The target is an SH3 domain-containing protein from Wallemia: MDLNIKDFAYNSADERYRGVYSNVASSVKTMLYDFEPENESELGVKQGQLVFIVDEFTQGWVVARRFKWFNARDDYELESVQGIIPFSYIDWEFSL

The starting antibody Fv, with VH and VL each numbered sequentially, is: VH: QVQLQQSGADLVRPGASVKLSCTASGFTIKIYFIHWVKQRPEQGLEWIGRIDLETGETKYAPKFQDKATLTADTSSNTAYLQLSSLTSEDTAVYYCGRGAALDSWGQGTTLTVSS VL: DIVMTQSQKLMSTSVGDRVSITCKASQIVDNMLAWYQQKPGQSPKPLIYLASKRHTGVPDRFTGSGSGTDFTLTINNVQSDDLADYFCLQLFFDVNTFGAGTKLELK

Here is the predicted structure of the unmutated complex.
């Protein structure tokens, strides 16, 4: 069975997935701005992209992972790569 | 700014269980990850695991999966480390720390397991 | 399992010296490497994050270098207050791993 869930780079307001995110809701945030990595530890993300918050870090950074996919059954897969993103680039008021 | 206050020293018998606490205060953001670290006398530091105080989600080092249980009380910003089936190898100082980079450390709790 | 090796367990030095403490990862950890200082009876304190960036309040005589698998903490102009244990920590994988530590003492 192919899951036809594409990239989570799309806008967080996508209504098709509201009900499926309940299991991960508190750990999922959206990006306020694009972030272009300057080194290997930094995670590249686009404005509006969903990220999974893995841990806090230091000096204004947060550890995060991108989603590989979501589905409608409260299931997901994270990309294997994790990296740091600036705390101030994350919309902490976001809720699924 | 974050302060981590740990529970006091404990003396326990082999085979018992113990629950150590770490209470966070002084933080300015709503994400709270508490890490636990073991240091045996004259030995290095060993990472035990971490817990998300908001969700209760845990991650453990493989060595500690059957020894340690991490729990949290979000209302009191307190993380707990429970150690089971205690042996002399569990005699150590246990630290809690904030976040993956361990920016802030608690003062440590000395656990002594005496035969 | 990743192993972090600090090959020197004990290093003797004099005030004013330059000391280099090494840490080698058994696998590539990019720059996700931190250094901590621990004085007797105290909790560890962060020194360096991301291999080379100094934590707030750390004197500039402490420098970190390296990436991938080979890392160095260099202390220039050693002060008596720098006599402590030093630990590296890798943060690249889901399971964090400390090195066994290097004790710095006076000759």
């Amino acid at each position: 069975m192919d899951l036809n869930i594409k990239d989570f780079a799309y806008n967080s307001a996508d209504e098709r997935y509201r009900g499926v995110y309940s299991n991960v809701a508190s750990s999922v945030k959206t990006m306020l701005y694009d972030f272009e990595p300057e080194n290997e530890s930094e995670l590249g993300v686009k404005q509006g992209q969903l990220v999974f918050i893995v841990d806090e870090f230091t000096q204004g950074w947060v550890v995060a992972r991108r989603f590989k996919w979501f589905n409608a059954r409260d299931d997901y897969e994270l990309e294997s790569v994790q990296g740091i993103i600036p705390f101030s680039y994350i919309d902490w008021e976001f809720s699924l | 700014q974050v302060q981590l206050q740990q529970s006091g020293a404990d003396l326990v018998r082999p085979g018992a269980s113990v629950k150590l606490s770490c209470t966070a205060s002084g933080f300015t953001i709503k994400i709270y990850f508490i890490h636990w670290v073991k240091q045996r006398p004259e030995q290095g530091l060993e990472w035990i695991g971490r817990i998300d105080l908001e969700t209760g989600e845990t991650k453990y080092a493989p060595k500690f999966q059957d020894k340690a249980t991490l729990t949290a009380d979000t209302s009191s910003n307190t993380a707990y480390l429970q150690l089971s089936s205690l042996t002399s190898e569990d005699t150590a100082v246990y630290y809690c720390g904030r976040g993956a980079a361990l920016d802030s450390w608690g003062q440590g709790t000395t656990l002594t397991v005496s035969s | 399992d990743i192993v972090m090796t600090q090959s020197q367990k004990l290093m003797s030095t004099s005030v004013g010296d330059r000391v280099s403490i090494t840490c080698k990862a058994s696998q590539i950890v990019d720059n996700m490497l931190a250094w901590y200082q621990q004085k007797p009876g105290q909790s560890p304190k962060p020194l360096i994050y991301l291999a080379s960036k100094r934590h707030t309040g750390v004197p500039d005589r402490f420098t970190g270098s390296g990436s991938g698998t080979d890392f160095t903490l260099t202390i220039n102009n050693v002060q008596s207050d720098d006599l402590a244990d030093y630990f590296c920590l890798q943060l690249f994988f889901d399971v964090n791993t400390f090195g066994a530590g290097t004790k710095l003492e006076l000759k």

All structures and outcomes here are computed, and none is measured.

The first mutant combines VH Tyr32→Thr in CDR-H1 with VH Asp103→Ser in CDR-H3. The tyrosine grazes target Glu56, while the aspartate hydrogen-bonds to target Thr58. Computed binding goes down. Threonine still grazes Glu56, but serine lets go of Thr58, a loss that new VL contacts apparently cannot repay.

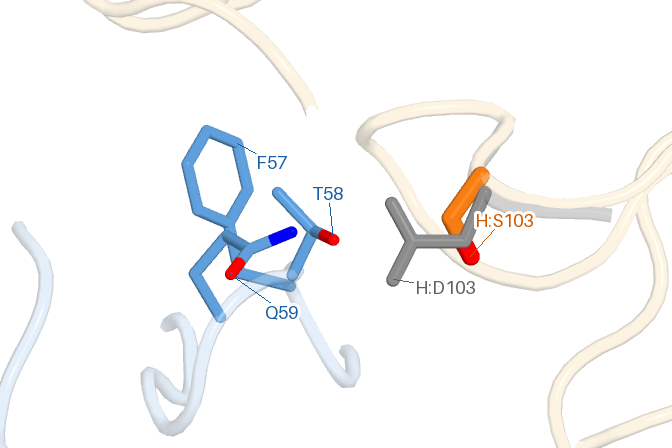
VH Asp103→Ser beside target Thr58, with the old side chain gray, the new orange and the target blue. These views use one predicted model apiece and draw its polar contacts as dashes; the text follows the consensus of the predictions, so the two can differ.

VL Asn31→Thr alters a CDR-L1 residue hydrogen-bonded to target Ser41, and VL Leu50→Met a CDR-L2 residue lying against target Phe57 and Ile84. The pair is predicted to diminish binding. Both keep their partners and threonine adds a backbone bond, so the contacts leave the decline unexplained.

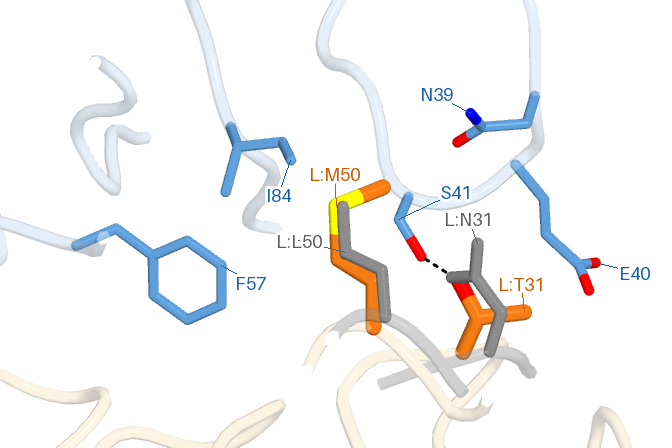
VL Leu50→Met and Asn31→Thr near target Ser41, Phe57 and Ile84.

Next, VL Asn31→Asp and VL Thr56→Glu (CDR-L2) put acids at positions that hydrogen-bond to target Ser41 and Gln59, respectively. This is predicted to destabilize the complex. The Ser41 bond survives, so the cost may lie in losing the Gln59 bond and a backbone bond between VH Phe33 and target Glu56.

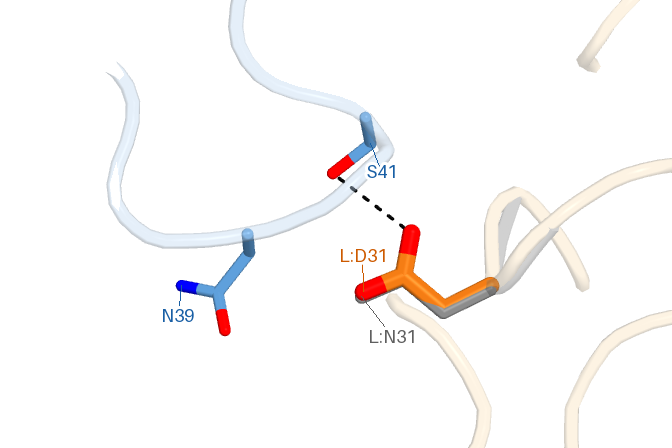
VL Asn31→Asp, overlaid near target Asn39 and Ser41.

VH Arg50→Gly (CDR-H2) comes with VH Ala101→Ser (CDR-H3). The arginine salt-bridges target Asp55 and bonds to the Val54 backbone, and the alanine rests on target Phe57 and Thr58. Computed binding drops steeply. No reliable pose emerges, though removing the arginine's two anchors is a plausible cause.

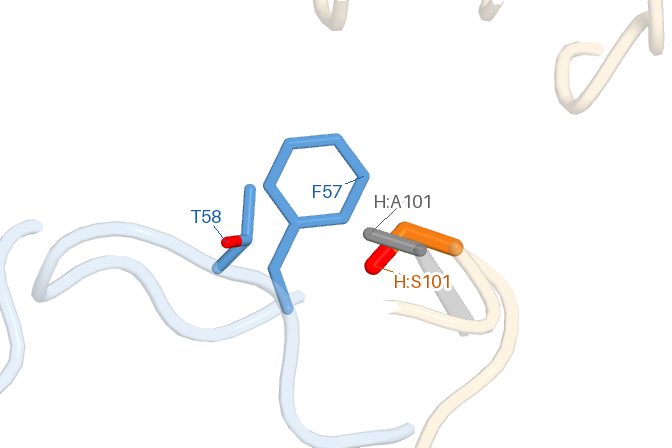
VH Ala101→Ser on the baseline pose, beside target Phe57 and Thr58.

VH Glu54→Ile changes a CDR-H2 residue with no lasting contact, while VL Asp30→Ser changes a CDR-L1 acid pressed against target Glu40. Together they are predicted to boost binding, and both enter the baseline. Isoleucine finds no partner, but serine hydrogen-bonds to Glu40, probably turning repulsion into attraction. VH Lys30 also gains a salt bridge to target Glu93.

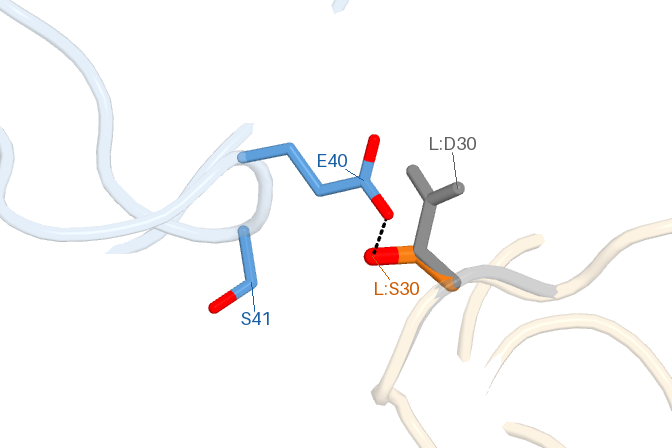
VL Asp30→Ser, overlaid near target Glu40 and Ser41.

VL Ser30→Gly and VL Leu50→Pro replace that serine and the leucine covering target Phe57 and Ile84. The combination is predicted to be very harmful. The pose is uncertain, but glycine lacks the bonding hydroxyl and proline may distort CDR-L2.

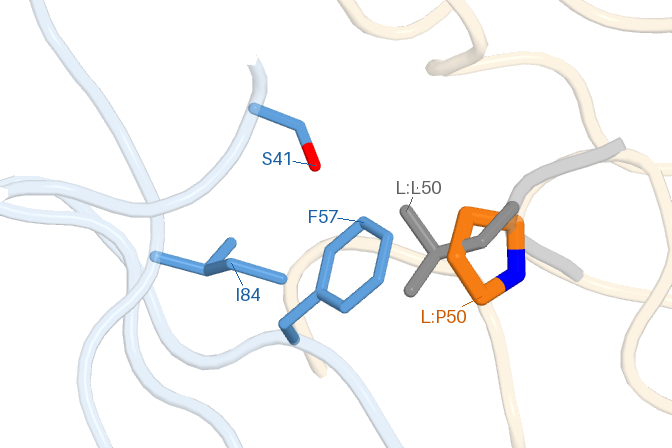
VL Leu50→Pro on the baseline pose, near target Phe57 and Ile84.

VH Ile31→Val shortens a CDR-H1 side chain nestled among target Ile53, Glu56, Val62, Phe87 and Trp92, while VL Met32→Ile reshapes a CDR-L1 contact with target Ser41 and Phe57. Computed binding falls sharply. With no dependable pose, poorer hydrophobic fit at either site remains a conjecture.

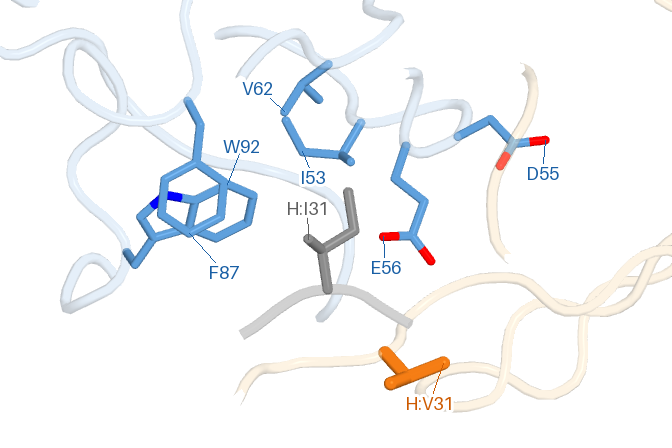
VH Ile31→Val on the baseline pose, among target Ile53, Val62, Phe87 and Trp92.

The same isoleucine changes in VH Ile31→Pro, joined by VL Asn31→Ser at the hydrogen bond to target Ser41. This mutant is predicted to diminish binding. The pose shifts, proline misses target Val62, serine only skims Ser41, and VH Lys30 loses its salt bridge. Both replacements may be too short.

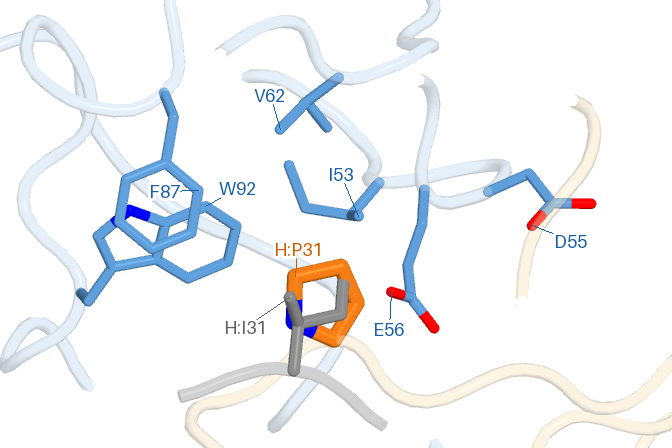
VH Ile31→Pro among target Ile53, Val62, Phe87 and Trp92.

VH Tyr32→Arg and VH Ala101→Gly replace the tyrosine grazing target Glu56 and the alanine against target Phe57 and Thr58. They are predicted to stabilize the complex and are carried forward. In a shifted pose, arginine hydrogen-bonds to Ser27 and the Ser26 backbone in a target helix, while glycine bonds backbone to backbone with Phe57. Longer reach, closer approach or both could be responsible.

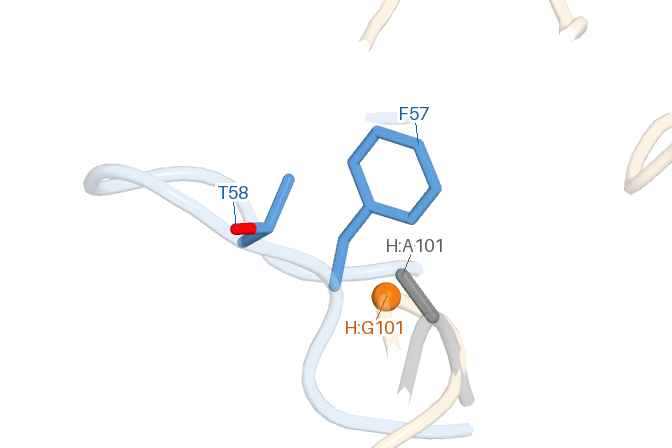
VH Ala101→Gly beside target Phe57 and Thr58.

The reversion VH Arg32→Tyr, at that helix contact, is paired with VH Arg50→Asp, at the contact with target Val54 and Asp55. Computed binding goes down. The helix bonds vanish and aspartate faces Asp55, probably exchanging a salt bridge for repulsion.

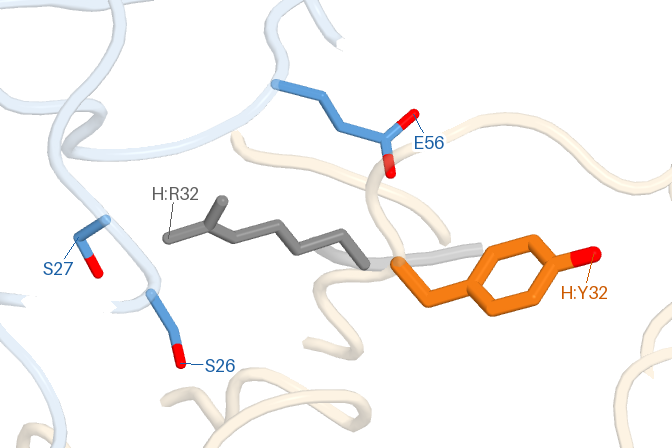
VH Arg32→Tyr near target Ser26, Ser27 and Glu56.

Within CDR-H3, VH Gly99→Phe enlarges a residue that brushes target Asp55 and Glu56, and VH Asp103→Val replaces a hydrogen-bond partner of target Thr58. They are predicted to destabilize the complex greatly. Phenylalanine meets Glu56, valine makes no stable contact, and the antibody docks differently, perhaps through crowding combined with the lost bond.

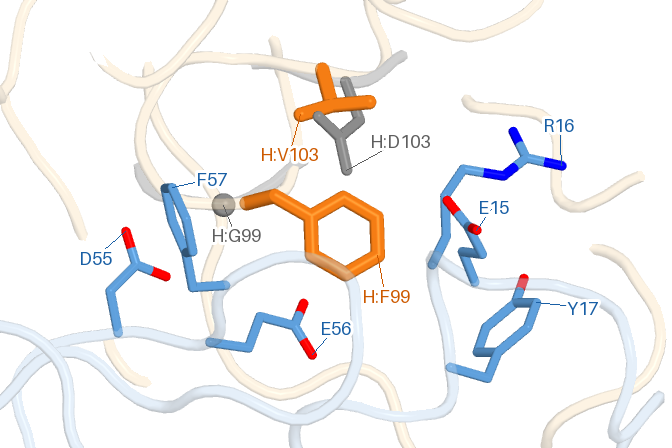
VH Gly99→Phe and Asp103→Val, overlaid near target Glu15 to Tyr17 and Asp55 to Phe57.

VH Gly56→Ala affects a CDR-H2 position without a regular partner, and VL Tyr49→Gln a framework ring lying on target Thr58 and Gln59. A large fall in computed binding follows. Alanine stays unengaged and glutamine retains only Thr58 as the pose shifts, suggesting that the ring helps seat the antibody.

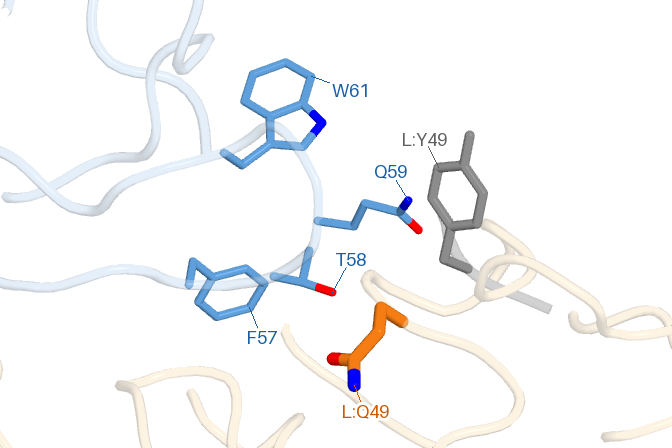
VL Tyr49→Gln near target Thr58 and Gln59.

VH Gly101→Asp adds a side chain at the backbone bond to target Phe57, while VL Ser30→Asp replaces a serine now only skimming target Glu40 and Ser41. The pair is predicted to diminish binding severely. VH Asp101 bonds to the target's Thr58 backbone instead, and VL Asp30 again confronts Glu40. Repulsion and the displaced pose may both contribute.

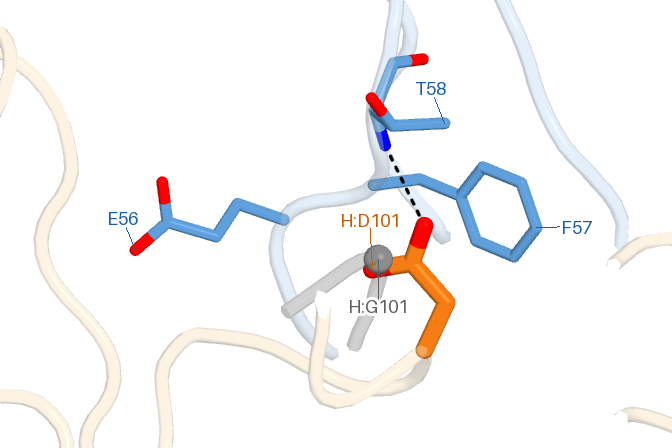
VH Gly101→Asp beside target Glu56, Phe57 and Thr58.

VH Glu57→Lys reverses a CDR-H2 charge lightly touching target Phe52, and VL Tyr49→Phe takes the hydroxyl off the ring against target Thr58 and Gln59. Computed binding goes far down. Local contacts persist, but the pose moves and hydrogen bonds to target Val54, Asp55 and Gln59 disappear elsewhere. Either substitution could be the trigger.

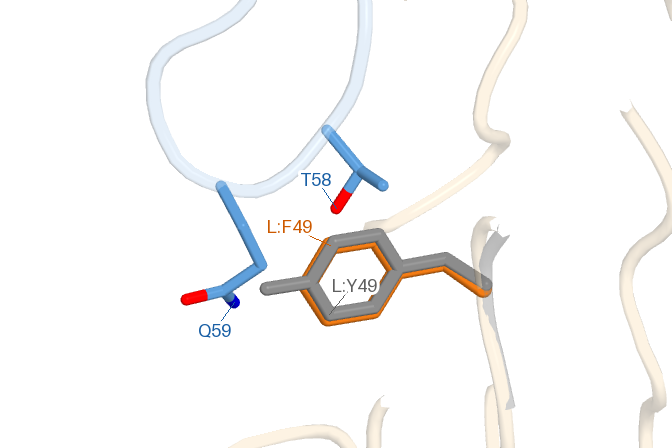
VL Tyr49→Phe, overlaid near target Thr58 and Gln59.

VH Thr58→Tyr, at an unengaged CDR-H2 position, accompanies VL Phe92→His in CDR-L3, where phenylalanine grazes target Glu40 and Gln82. The mutant is predicted to be harmful. Tyrosine finds no partner and histidine brushes only Gln82. The cost may be indirect, since a shift breaks the VH Gly101 backbone bond and parts VL Leu50 from target Trp61.

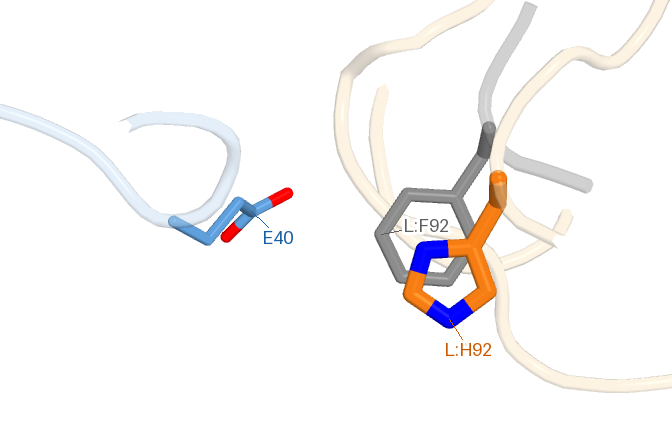
VL Phe92→His near target Glu40.

VH Gly99→Ala adds a methyl group beside target Asp55 and Glu56, while VL Leu91→Gln alters a CDR-L3 contact with target Phe57. Computed binding goes up, and this becomes the baseline. Alanine settles against Glu56 and glutamine stays on Phe57, whose backbone now bonds to VH Arg98 in place of VH Gly101. A methyl may fill space too tight for phenylalanine, though its effect is not isolated.

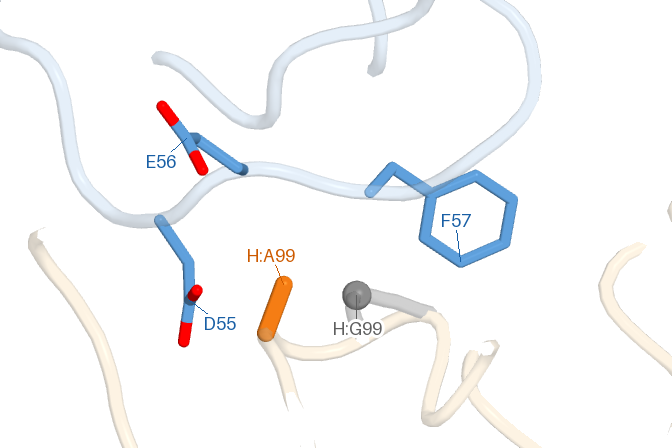
VH Gly99→Ala beside target Asp55, Glu56 and Phe57.

VH Asp52→Glu (CDR-H2) and VL Thr56→Arg lengthen residues in marginal contact with target Ser27 and Gln59, respectively. They are predicted to destabilize the complex. Arginine bonds to Gln59 and glutamate remains marginal, but VH Arg32 loses both helix bonds, which probably outweighs the gain.

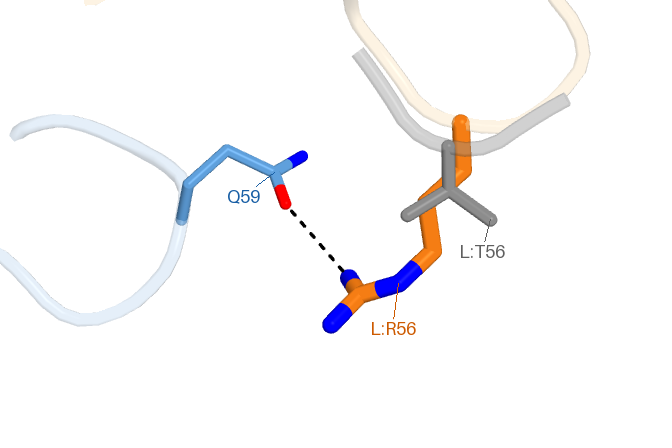
VL Thr56→Arg beside target Gln59.

VL Ser30→Lys replaces the serine skimming target Asn39, Glu40 and Ser41, and VL Val95→Pro an unengaged CDR-L3 residue. The pair is predicted to be harmless but no more helpful than the baseline, which stands. Proline stays unengaged and lysine leans on Glu40 without a salt bridge, perhaps explaining why the opposite charge brings no gain.

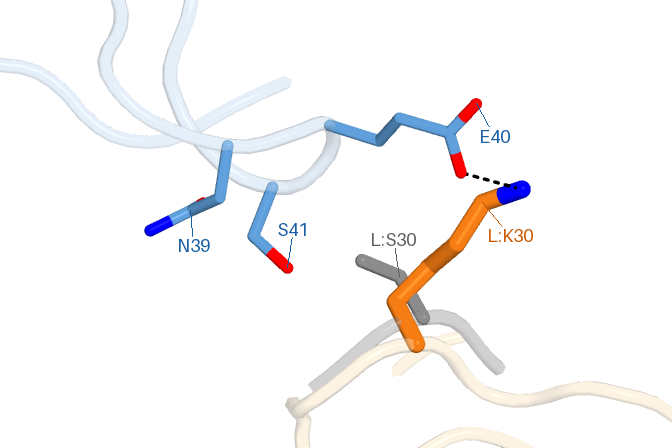
VL Ser30→Lys near target Asn39, Glu40 and Ser41.

The best design carries VH Tyr32→Arg, Glu54→Ile, Gly99→Ala and Ala101→Gly, with VL Asp30→Ser and Leu91→Gln. Its interface is confidently modelled, and it is predicted to bind far better than the start: VH: QVQLQQSGADLVRPGASVKLSCTASGFTIKIRFIHWVKQRPEQGLEWIGRIDLITGETKYAPKFQDKATLTADTSSNTAYLQLSSLTSEDTAVYYCGRAAGLDSWGQGTTLTVSS VL: DIVMTQSQKLMSTSVGDRVSITCKASQIVSNMLAWYQQKPGQSPKPLIYLASKRHTGVPDRFTGSGSGTDFTLTINNVQSDDLADYFCLQQFFDVNTFGAGTKLELK

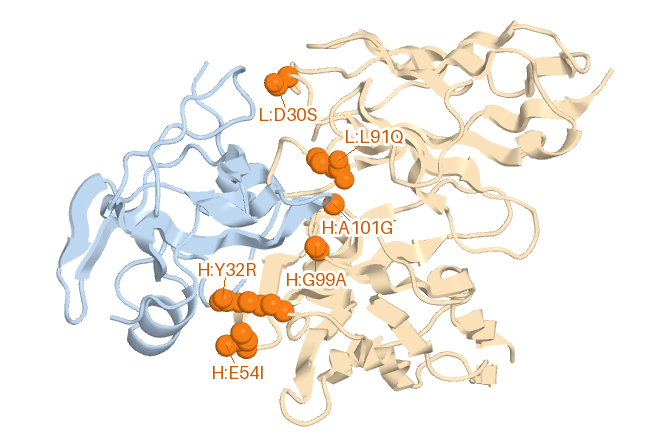
The final complex, with the target pale blue, the binder pale orange and substituted side chains as orange spheres.

The predictions favor a binder built around the target's Val54 to Thr58 strand. Its acids, Asp55 and Glu56, take positive or hydrogen-bonding partners in VH Arg50, Arg98 and His35, while small residues at VH 99 to 101 appear to let the backbones meet. Target Phe57 is covered by VL Met32, Leu50 and Gln91, and target Thr58 by VH Asp103 and VL Tyr49. At the edges, the models prefer a long donor such as VH Arg32 for the helix serines, VL Asn31 for target Ser41, and serine or possibly lysine at VL 30. They disfavor acids facing target Glu40 or Asp55, bulk at VH 99, and replacement of VH Ile31, VH Asp103, VL Tyr49 or VL Leu50. Because the substitutions come in pairs, each single-position preference remains an inference.